# Substitutions in an antibody Fv directed at an ACT domain-containing protein

The target was an ACT domain-containing protein from Phycisphaerae.

Target sequence: MFNIDTCTVYNFHLPDHPGVLLAFANRLRTADIPLKALWAQGKSKVDARIRCIPERDPQFRDFAQSAELELNEEIVVYITAIDSGGEFHKLLERIASANININEMQAVNFGGETGWMIWTDEEQIEPLIESIR

Starting Fv, with the heavy and light chains each numbered sequentially: VH: EVQLQESGPSLVKPSQTLSLTCSVTGDKIKGRDWSWIRKFPGNKLEYMGYIYNKYNIYYHPSLKSRISITRDTSKNQYYLQLNSVTTEDTATYYCARLPLGYWGQGTSVTVSS VL: DIVLTQSPATLSVTPGDSVSLSCRASQSVSKFLHWYQQKSHESPRLLIKYASELMSGIPSRFSGSGSGTDFTLSINSVETEDFGMYFCQQSFEDPSTFGGGTKLEIK

Backbone model:
Amino acid sequence: MFNIDTCTVYNFHLPDHPGVLLAFANRLRTADIPLKALWAQGKSKVDARIRCIPERDPQFRDFAQSAELELNEEIVVYITAIDSGGEFHKLLERIASANININEMQAVNFGGETGWMIWTDEEQIEPLIESIR
Amino acid sequence: EVQLQESGPSLVKPSQTLSLTCSVTGDKIKGRDWSWIRKFPGNKLEYMGYIYNKYNIYYHPSLKSRISITRDTSKNQYYLQLNSVTTEDTATYYCARLPLGYWGQGTSVTVSS
Amino acid sequence: DIVLTQSPATLSVTPGDSVSLSCRASQSVSKFLHWYQQKSHESPRLLIKYASELMSGIPSRFSGSGSGTDFTLSINSVETEDFGMYFCQQSFEDPSTFGGGTKLEIK
Repeated sequence: MFNIDTCTVYNFHLPDHPGVLLAFANRLRTADIPLKALWAQGKSKVDARIRCIPERDPQFRDFAQSAELELNEEIVVYITAIDSGGEFHKLLERIASANININEMQAVNFGGETGWMIWTDEEQIEPLIESIR
Repeated sequence: EVQLQESGPSLVKPSQTLSLTCSVTGDKIKGRDWSWIRKFPGNKLEYMGYIYNKYNIYYHPSLKSRISITRDTSKNQYYLQLNSVTTEDTATYYCARLPLGYWGQGTSVTVSS
Repeated sequence: DIVLTQSPATLSVTPGDSVSLSCRASQSVSKFLHWYQQKSHESPRLLIKYASELMSGIPSRFSGSGSGTDFTLSINSVETEDFGMYFCQQSFEDPSTFGGGTKLEIK
């Protein structure tokens, strides 16, 4: 059985230098802003893309404004299930049957439960949710 | 300068729906968190909920079955709808931008027969 | 829900006195505690955010301190325009909640 929700992934850019991520983490710690997830990806010698999911979005959005971060938002369909086998294949079958293009997917398993995060075009978010429901 | 102004009826009958509008000037609704707060007789404040966009809306659990907060970015307005009101919903209603540094003037709403 | 208890309920002072208003949370709210002033027939005005950050345009005689469960709003040398209601609010977790208020009145 799939549990389905949406979440917002916030992305922004930081200089790609040693210690920049530590400095960012220190700013979050000083502001007491917990995150659910964080991705850091080097884009060039001087640019890194940071994506994160905060525990509480309004706290993070206020922090980001005070820190003058230029946020971009990505609405992501978040799906969880106890994956005893075949759930991922069933998920993909439903998405394909609905003719939905997956732009990006991430899957993580913790303690027997798997979470899938699916990026699709904005107009396909609701069709995607309906295909899995 | 950011300004918020509530508008709507000052008197609503029990069991009806309370509908309020917050008009915002000096800022765009898109990209910010917008809330509704009410102050009961006796100076008790209640945080009712907020809207960021259609995927980021929060409602106080005690109100969740009958509250709706929506927005219209083209009109630069956001709205409160509270269904099935009772006399206990009599209060001054405020709109405010999070963090609550900008508040409307407040609108007094009485629920009575 | 996190309960915020403000004390005293009423504080009567003479202009020029220095005062402290207390807000105690039923569980830790870290520094996500904000202070408001509300005068008669006016909307609340944010004075202090995040326990100690003084808002632009608020006189420096106002200050905030505390973290976790115990918070204080201090007014150094109260002026006549300071009389009114003071509320604390936590934004640490939903639902966000307010304290019952402290009335600061002229003695």

All structures and binding outcomes described here were predicted by computation, and none was measured in an assay.

1. The first candidate carried heavy Tyr50→Glu/light Ser30→Thr. In the starting Fv, the initial working design, the tyrosine lay against target Pro58 and the serine hydrogen-bonded to target Asp32. With these substitutions, predicted affinity fell. The glutamate only grazed target Arg56 and Pro58, and the threonine touched Asp32 without bonding to it. Either loss could have been responsible, and neither substitution was kept.

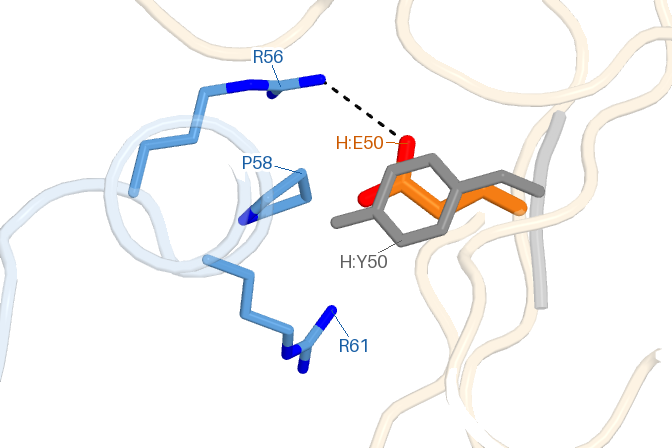
Heavy Tyr50→Glu, with the old side chain in gray, the new one in orange and target Arg56, Pro58 and Arg61 in blue. Here and below, any dashes link polar atoms that lie close in one sampled model; the text goes by what most predictions agree on, which may be fewer bonds.

2. The binder was next changed by heavy Tyr52→Phe/light Phe32→Tyr. Heavy Tyr52 had rested on target Arg61 and Glu73, hydrogen-bonding to the latter, while light Phe32 had touched target Asp32, Ile33 and Gln59. No net effect on binding was predicted, and the working design stood. Heavy Phe52 kept the packing without the bond, and light Tyr32 met target Ala31 and Gln59, bonding to the Ala31 backbone. Heavy-chain contacts with target Asp62 and Gln65 lapsed, so gains and losses may have cancelled.

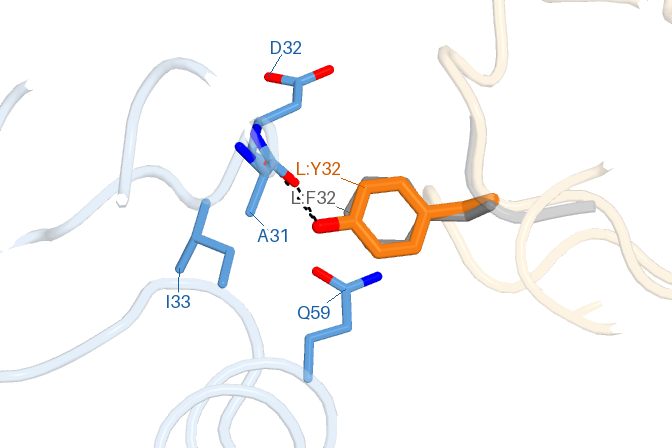
Light Phe32→Tyr beside target Ala31, Asp32, Ile33 and Gln59.

3. Heavy Tyr50→Leu/light Ser30→Leu replaced the ring on target Pro58 and the hydroxyl bonded to target Asp32. This candidate was expected to bind less avidly and was set aside. Heavy Leu50 scarcely reached target Pro58 and Arg61, light Leu30 merely rested on Asp32, and heavy Tyr55 lost its bond to target Glu126. Leucine seemed a poor substitute for the broad ring, the hydrogen-bond donor or both.

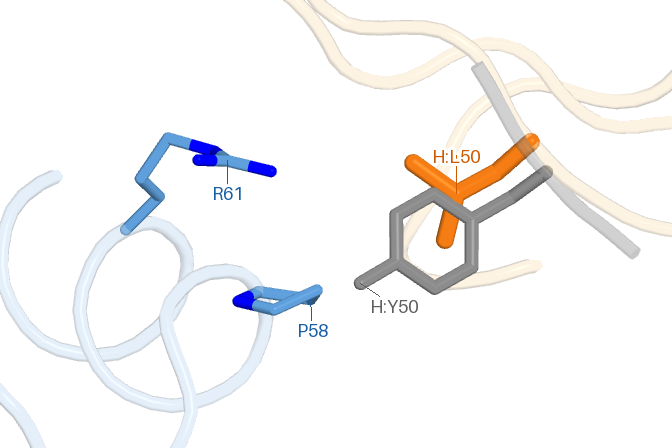
Heavy Tyr50→Leu beside target Pro58 and Arg61.

4. This candidate combined heavy Asp33→Thr/Tyr50→Trp/Pro99→Tyr with light Phe32→Val. Heavy Asp33 had formed a salt bridge with target Arg61, heavy Tyr50 and Pro99 had met target Pro58 and Asp62 respectively, and light Phe32 had covered target Asp32, Ile33 and Gln59. Predicted affinity fell steeply, and the working design was retained. No reliable pose emerged, so the cost of removing the charge could not be separated from that of reshaping the other contacts.

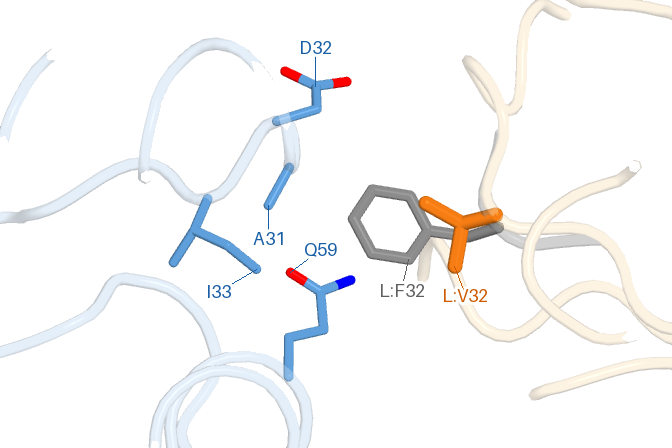
Light Phe32→Val, superimposed on the working design's pose, near target Asp32, Ile33 and Gln59.

5. Heavy Arg32→Asn/Tyr52→Lys/Asn53→His was joined by light Phe92→Tyr. On the heavy chain, Arg32 had bonded to target Gln65, Tyr52 had engaged target Arg61 and Glu73, and Asn53 had brushed Glu73. The light Phe92 backbone had bonded to target Gln59. Severe impairment of predicted binding followed, and the candidate was dropped. Its placement was uncertain, leaving repulsion between the new lysine and target Arg61 as only one possible cause.

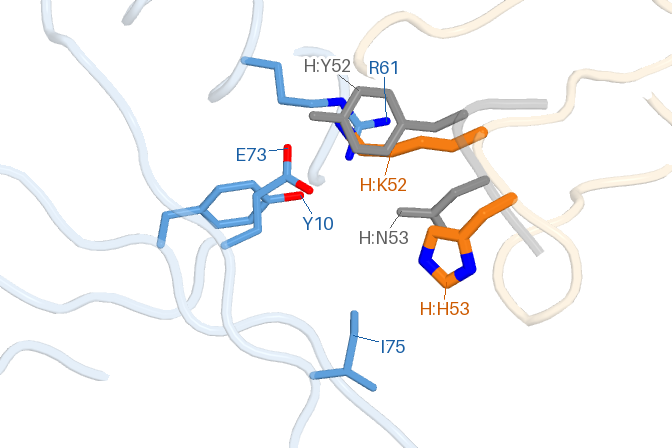
Heavy Tyr52→Lys/Asn53→His, superimposed on the working design's pose, near target Tyr10, Arg61, Glu73 and Ile75.

6. Heavy Tyr52→Asp/light Tyr50→Lys exchanged two rings for charges. The first had lain on target Arg61 and Glu73, and the second had hydrogen-bonded to target Asp62. The binder was expected to bind far less avidly, so both tyrosines stayed. No dependable structure was obtained, although an aspartate at heavy position 52 would plausibly forfeit the ring's packing and repel target Glu73.

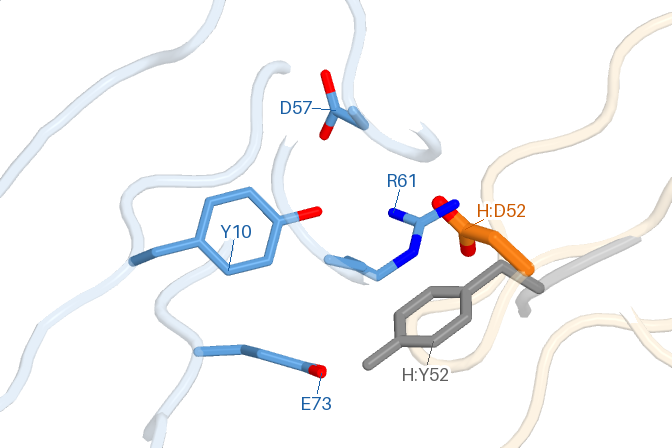
Heavy Tyr52→Asp, superimposed on the working design's pose, near target Tyr10, Asp57, Arg61 and Glu73.

7. Heavy Asn56→Glu/Pro99→Ser altered a CDR-H2 residue bonded to target Thr8 and a CDR-H3 residue resting on target Asp62. With this pair, predicted affinity rose, and the candidate became the working design. Heavy Glu56 formed a salt bridge with target Arg61, despite lying near the like charge of target Asp57. Heavy Ser99 hardly touched Asp62, which now paired with framework residue Lys49 of the light chain. The new salt bridges probably outweighed the lost hydrogen bonds, including those to target Gln65 and Glu126, although neither substitution was tested alone.

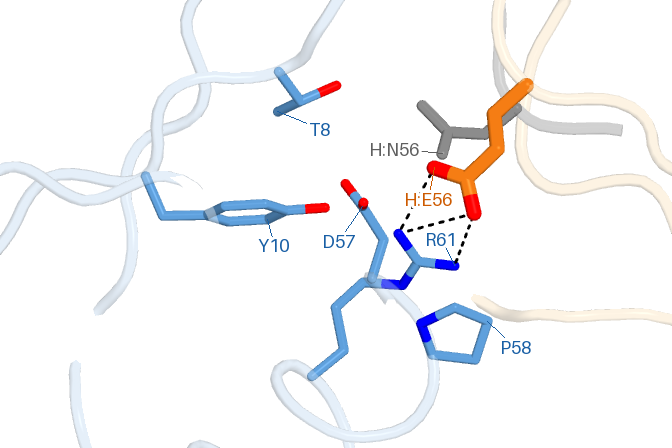
Heavy Asn56→Glu among target Thr8, Tyr10, Asp57, Pro58 and Arg61.

8. The binder was changed by heavy Tyr52→His alone, at the ring that lay on target Arg61 and Glu73 and bonded to Glu73. An enhancement of predicted binding followed, and the histidine was carried forward. It made the same contacts as the tyrosine, so these did not explain the gain. A smaller, polar ring may simply have fitted better beside two charged side chains.

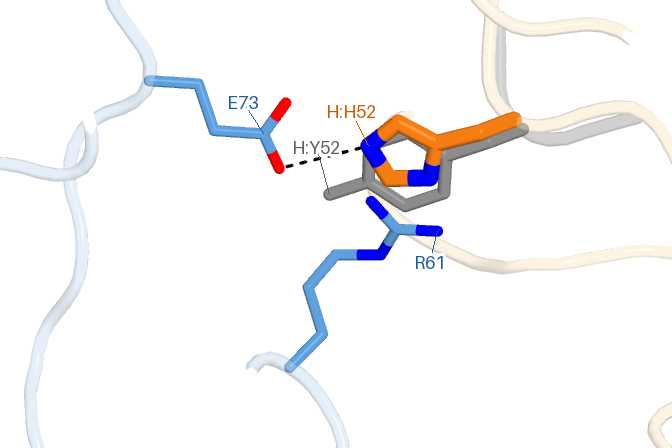
Heavy Tyr52→His beside target Arg61 and Glu73.

9. Heavy Tyr55→Val/light Phe32→Asn replaced one ring lying on target Thr6, Ile75 and Ile125 and another on target Asp32, Ile33 and Gln59. Much less avid binding was predicted, and the working design was unchanged. The valine made no lasting contact, while the asparagine traded the packing for a bond to the backbone of target Ala31. Heavy Lys54 also lost a salt bridge to target Glu126. The smaller side chains probably left too much of the target surface uncovered.

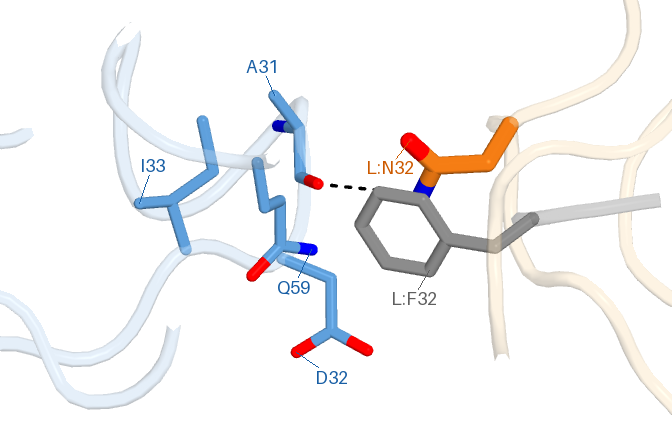
Light Phe32→Asn beside target Ala31, Asp32, Ile33 and Gln59.

10. Heavy Tyr50→Phe/His52→Gln was combined with light Phe32→Tyr/Asp94→Ser. The heavy residues had contacted target Pro58, Arg61 and Glu73, light Phe32 had touched target Asp32, Ile33 and Gln59, and light Asp94 had formed a salt bridge with target Arg56. Computed affinity dropped sharply, and nothing was kept. The complex could not be modelled with confidence. Because light Tyr32 had appeared in candidate 2 without net harm, suspicion fell more on the other substitutions.

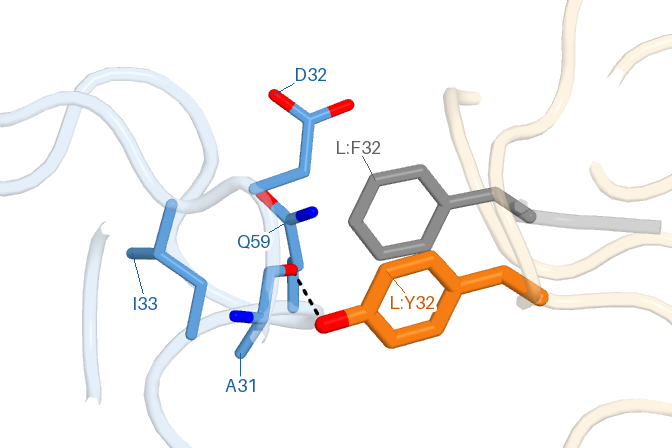
Light Phe32→Tyr with target Ala31, Asp32, Ile33 and Gln59.

11. Heavy Asp33→Tyr/Leu100→Arg changed a salt-bridge partner of target Arg61 and a residue that skimmed target Gln65. The predicted consequence was a large impairment, and the pair was discarded. In a shifted pose, the tyrosine lay against target Arg61, Gln65 and Glu73, bonding to Glu73, and the arginine reached target Ser66 and Glu68. Heavy Tyr50 left target Pro58, and heavy His52 lost its Arg61 packing and Glu73 bond. The new contacts apparently could not make up for the arrangement they displaced.

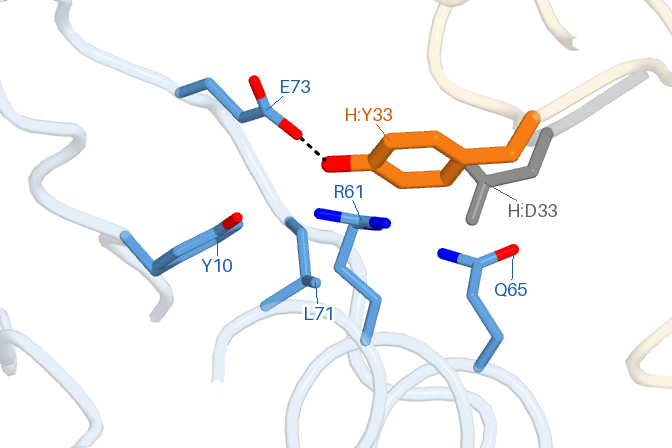
Heavy Asp33→Tyr near target Arg61, Gln65 and Glu73, with the earlier binder superimposed on the new pose.

12. Heavy Asp33→Ala/light Phe32→Tyr replaced the carboxylate paired with target Arg61 and added a hydroxyl to the ring on target Asp32, Ile33 and Gln59. This candidate was expected to bind far less avidly and was not adopted. It yielded no trustworthy pose. Given the apparent tolerance of light Tyr32 in candidate 2, the missing salt bridge was the likelier cause.

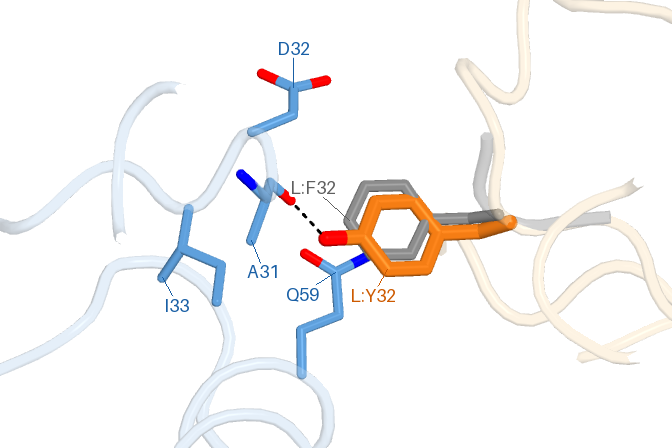
Light Phe32→Tyr near target Ala31, Asp32, Ile33 and Gln59.

13. Heavy Tyr55→His/Ser99→Tyr altered the ring on target Thr6, Ile75 and Ile125 and the serine that grazed target Asp62. With these substitutions, predicted affinity fell, and the working design stood. Heavy Tyr99 settled against target Pro58 and Asp62, but heavy His55 retained only Ile75, and the bridge from heavy Lys54 to target Glu126 disappeared. The smaller, more polar histidine probably suited this largely hydrophobic patch less well.

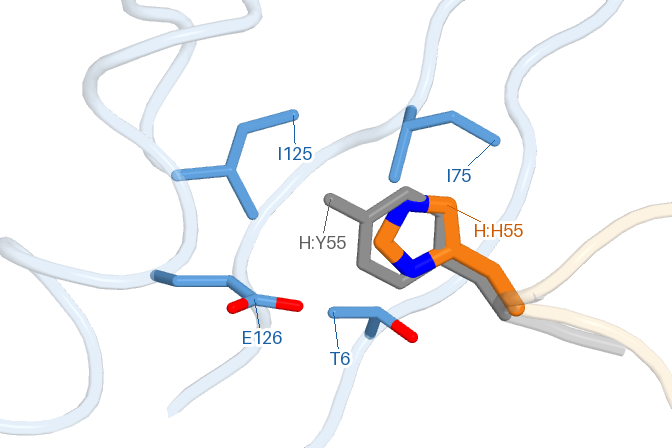
Heavy Tyr55→His beside target Thr6, Ile75, Ile125 and Glu126.

14. The binder was then changed by heavy Tyr55→Arg alone, again at the contact with target Thr6, Ile75 and Ile125. Modelled binding was impaired, and the tyrosine was retained. The arginine kept Ile75 and formed salt bridges with target Glu122 and Glu126, but heavy Lys54 lost its bridge to Glu126, as did light Asp94 to target Arg56. Charge pairs exposed to water often contribute little, and these seemingly did not replace the aromatic packing.

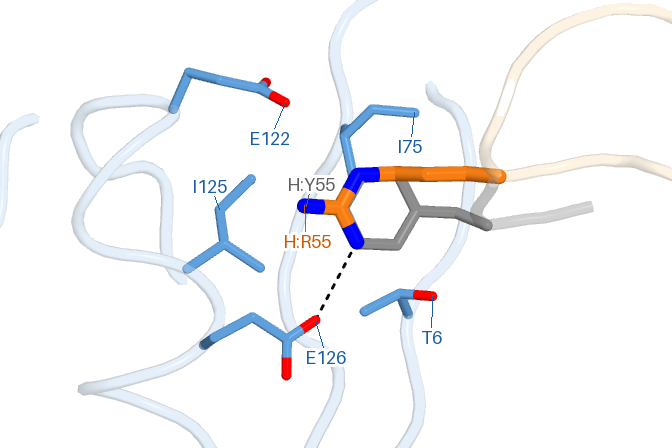
Heavy Tyr55→Arg among target Thr6, Ile75, Glu122, Ile125 and Glu126.

15. Heavy His52→Asp/Tyr55→His accompanied light Phe92→Glu/Asp94→Thr. Heavy His52 had engaged target Arg61 and Glu73, and heavy Tyr55 the patch around target Ile75. The light Phe92 backbone had bonded to target Arg56 and Gln59, and light Asp94 had paired with Arg56. Far less avid binding was predicted, and the candidate was rejected. Its contacts could not be assigned reliably, although both heavy-chain replacements had already appeared in candidates with poorer predictions.

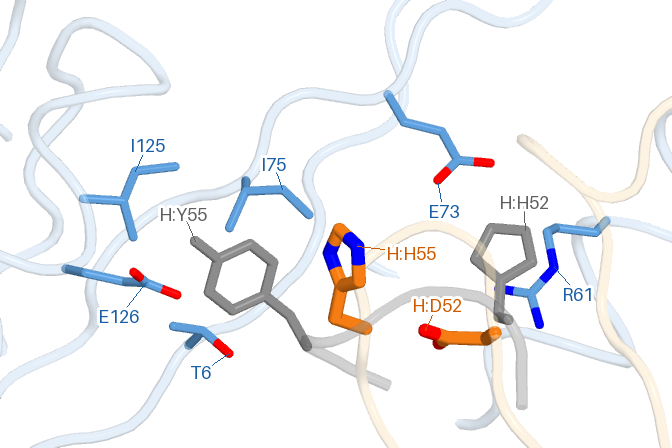
Heavy His52→Asp/Tyr55→His, superimposed on the working design's pose, near target Arg61, Glu73, Ile75 and Ile125.

16. This candidate carried light Met55→Leu/Glu93→Asp/Asp94→Tyr/Pro95→Val. Light Asp94 had formed a salt bridge with target Arg56, light Glu93 had brushed the same residue, and the other two had made no stable contact. With these substitutions, predicted affinity rose, and all four were kept. Light Tyr94 lay along target Arg56, Asp57 and Pro58, hydrogen-bonding to both the backbone and side chain of Asp57, while the other three positions gained no contacts. Elsewhere, heavy Arg97 bonded to target Gln65 and light Phe92 leaned on Arg56, whereas light Ser91 lost its backbone bonds and light Phe32 left target Ile33. The tyrosine offered a plausible explanation, but its effect was not isolated from possible changes in loop shape.

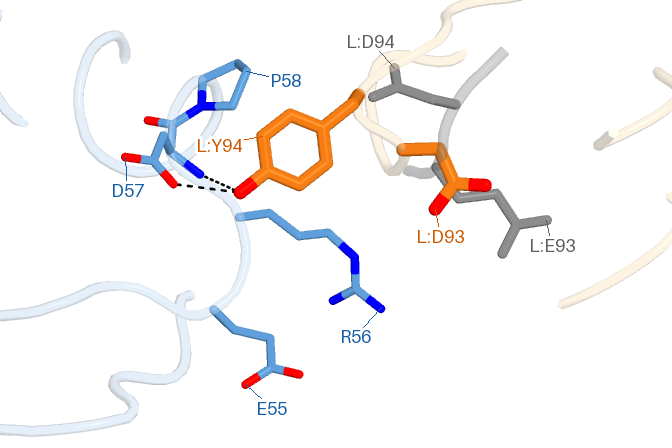
Light Glu93→Asp/Asp94→Tyr near target Glu55, Arg56, Asp57 and Pro58, with the earlier binder superimposed on the new pose.

Candidate 16 was the best design overall, with a confidently modelled interface and far better predicted binding than the starting Fv. It had accumulated heavy Tyr52→His/Asn56→Glu/Pro99→Ser and light Met55→Leu/Glu93→Asp/Asp94→Tyr/Pro95→Val.

Final sequence: VH: EVQLQESGPSLVKPSQTLSLTCSVTGDKIKGRDWSWIRKFPGNKLEYMGYIHNKYEIYYHPSLKSRISITRDTSKNQYYLQLNSVTTEDTATYYCARLSLGYWGQGTSVTVSS VL: DIVLTQSPATLSVTPGDSVSLSCRASQSVSKFLHWYQQKSHESPRLLIKYASELLSGIPSRFSGSGSGTDFTLSINSVETEDFGMYFCQQSFDYVSTFGGGTKLEIK

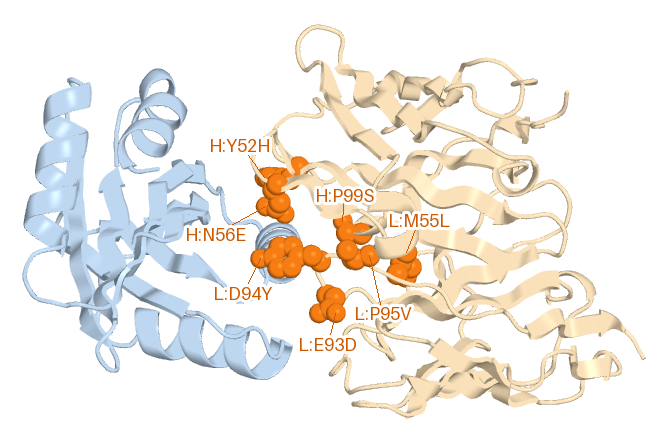
The final complex, with the target in pale blue, the binder in pale orange and the side chains that differ from the start as orange spheres.

The predictions favored a binder that met target Arg61 with acidic side chains at heavy positions 33 and 56, and with a ring at heavy position 52 that also reached target Glu73. Histidine was the preferred ring there, and the only substitution predicted to help on its own. Around this polar center they favored tyrosines: at heavy 50 on target Pro58, at heavy 55 on target Thr6, Ile75 and Ile125, and, as part of a combined change, at light 94 along target Arg56 to Pro58. Light position 32 appeared to suit an aromatic ring against target Gln59. Polar contacts completed the interface, with light Ser30 and Lys31 bonding to target Asp32 and Thr30 respectively, light Lys49 and Tyr50 to target Asp62, and heavy Arg97 to target Gln65.

The predictions disfavored every candidate that removed heavy Asp33, replaced heavy Tyr50 or Tyr55, or put a nonaromatic side chain at heavy 52 or light 32, although most of that evidence came from combined substitutions. They also weighed against adding peripheral salt bridges at the expense of aromatic packing or of the arrangement around target Arg61.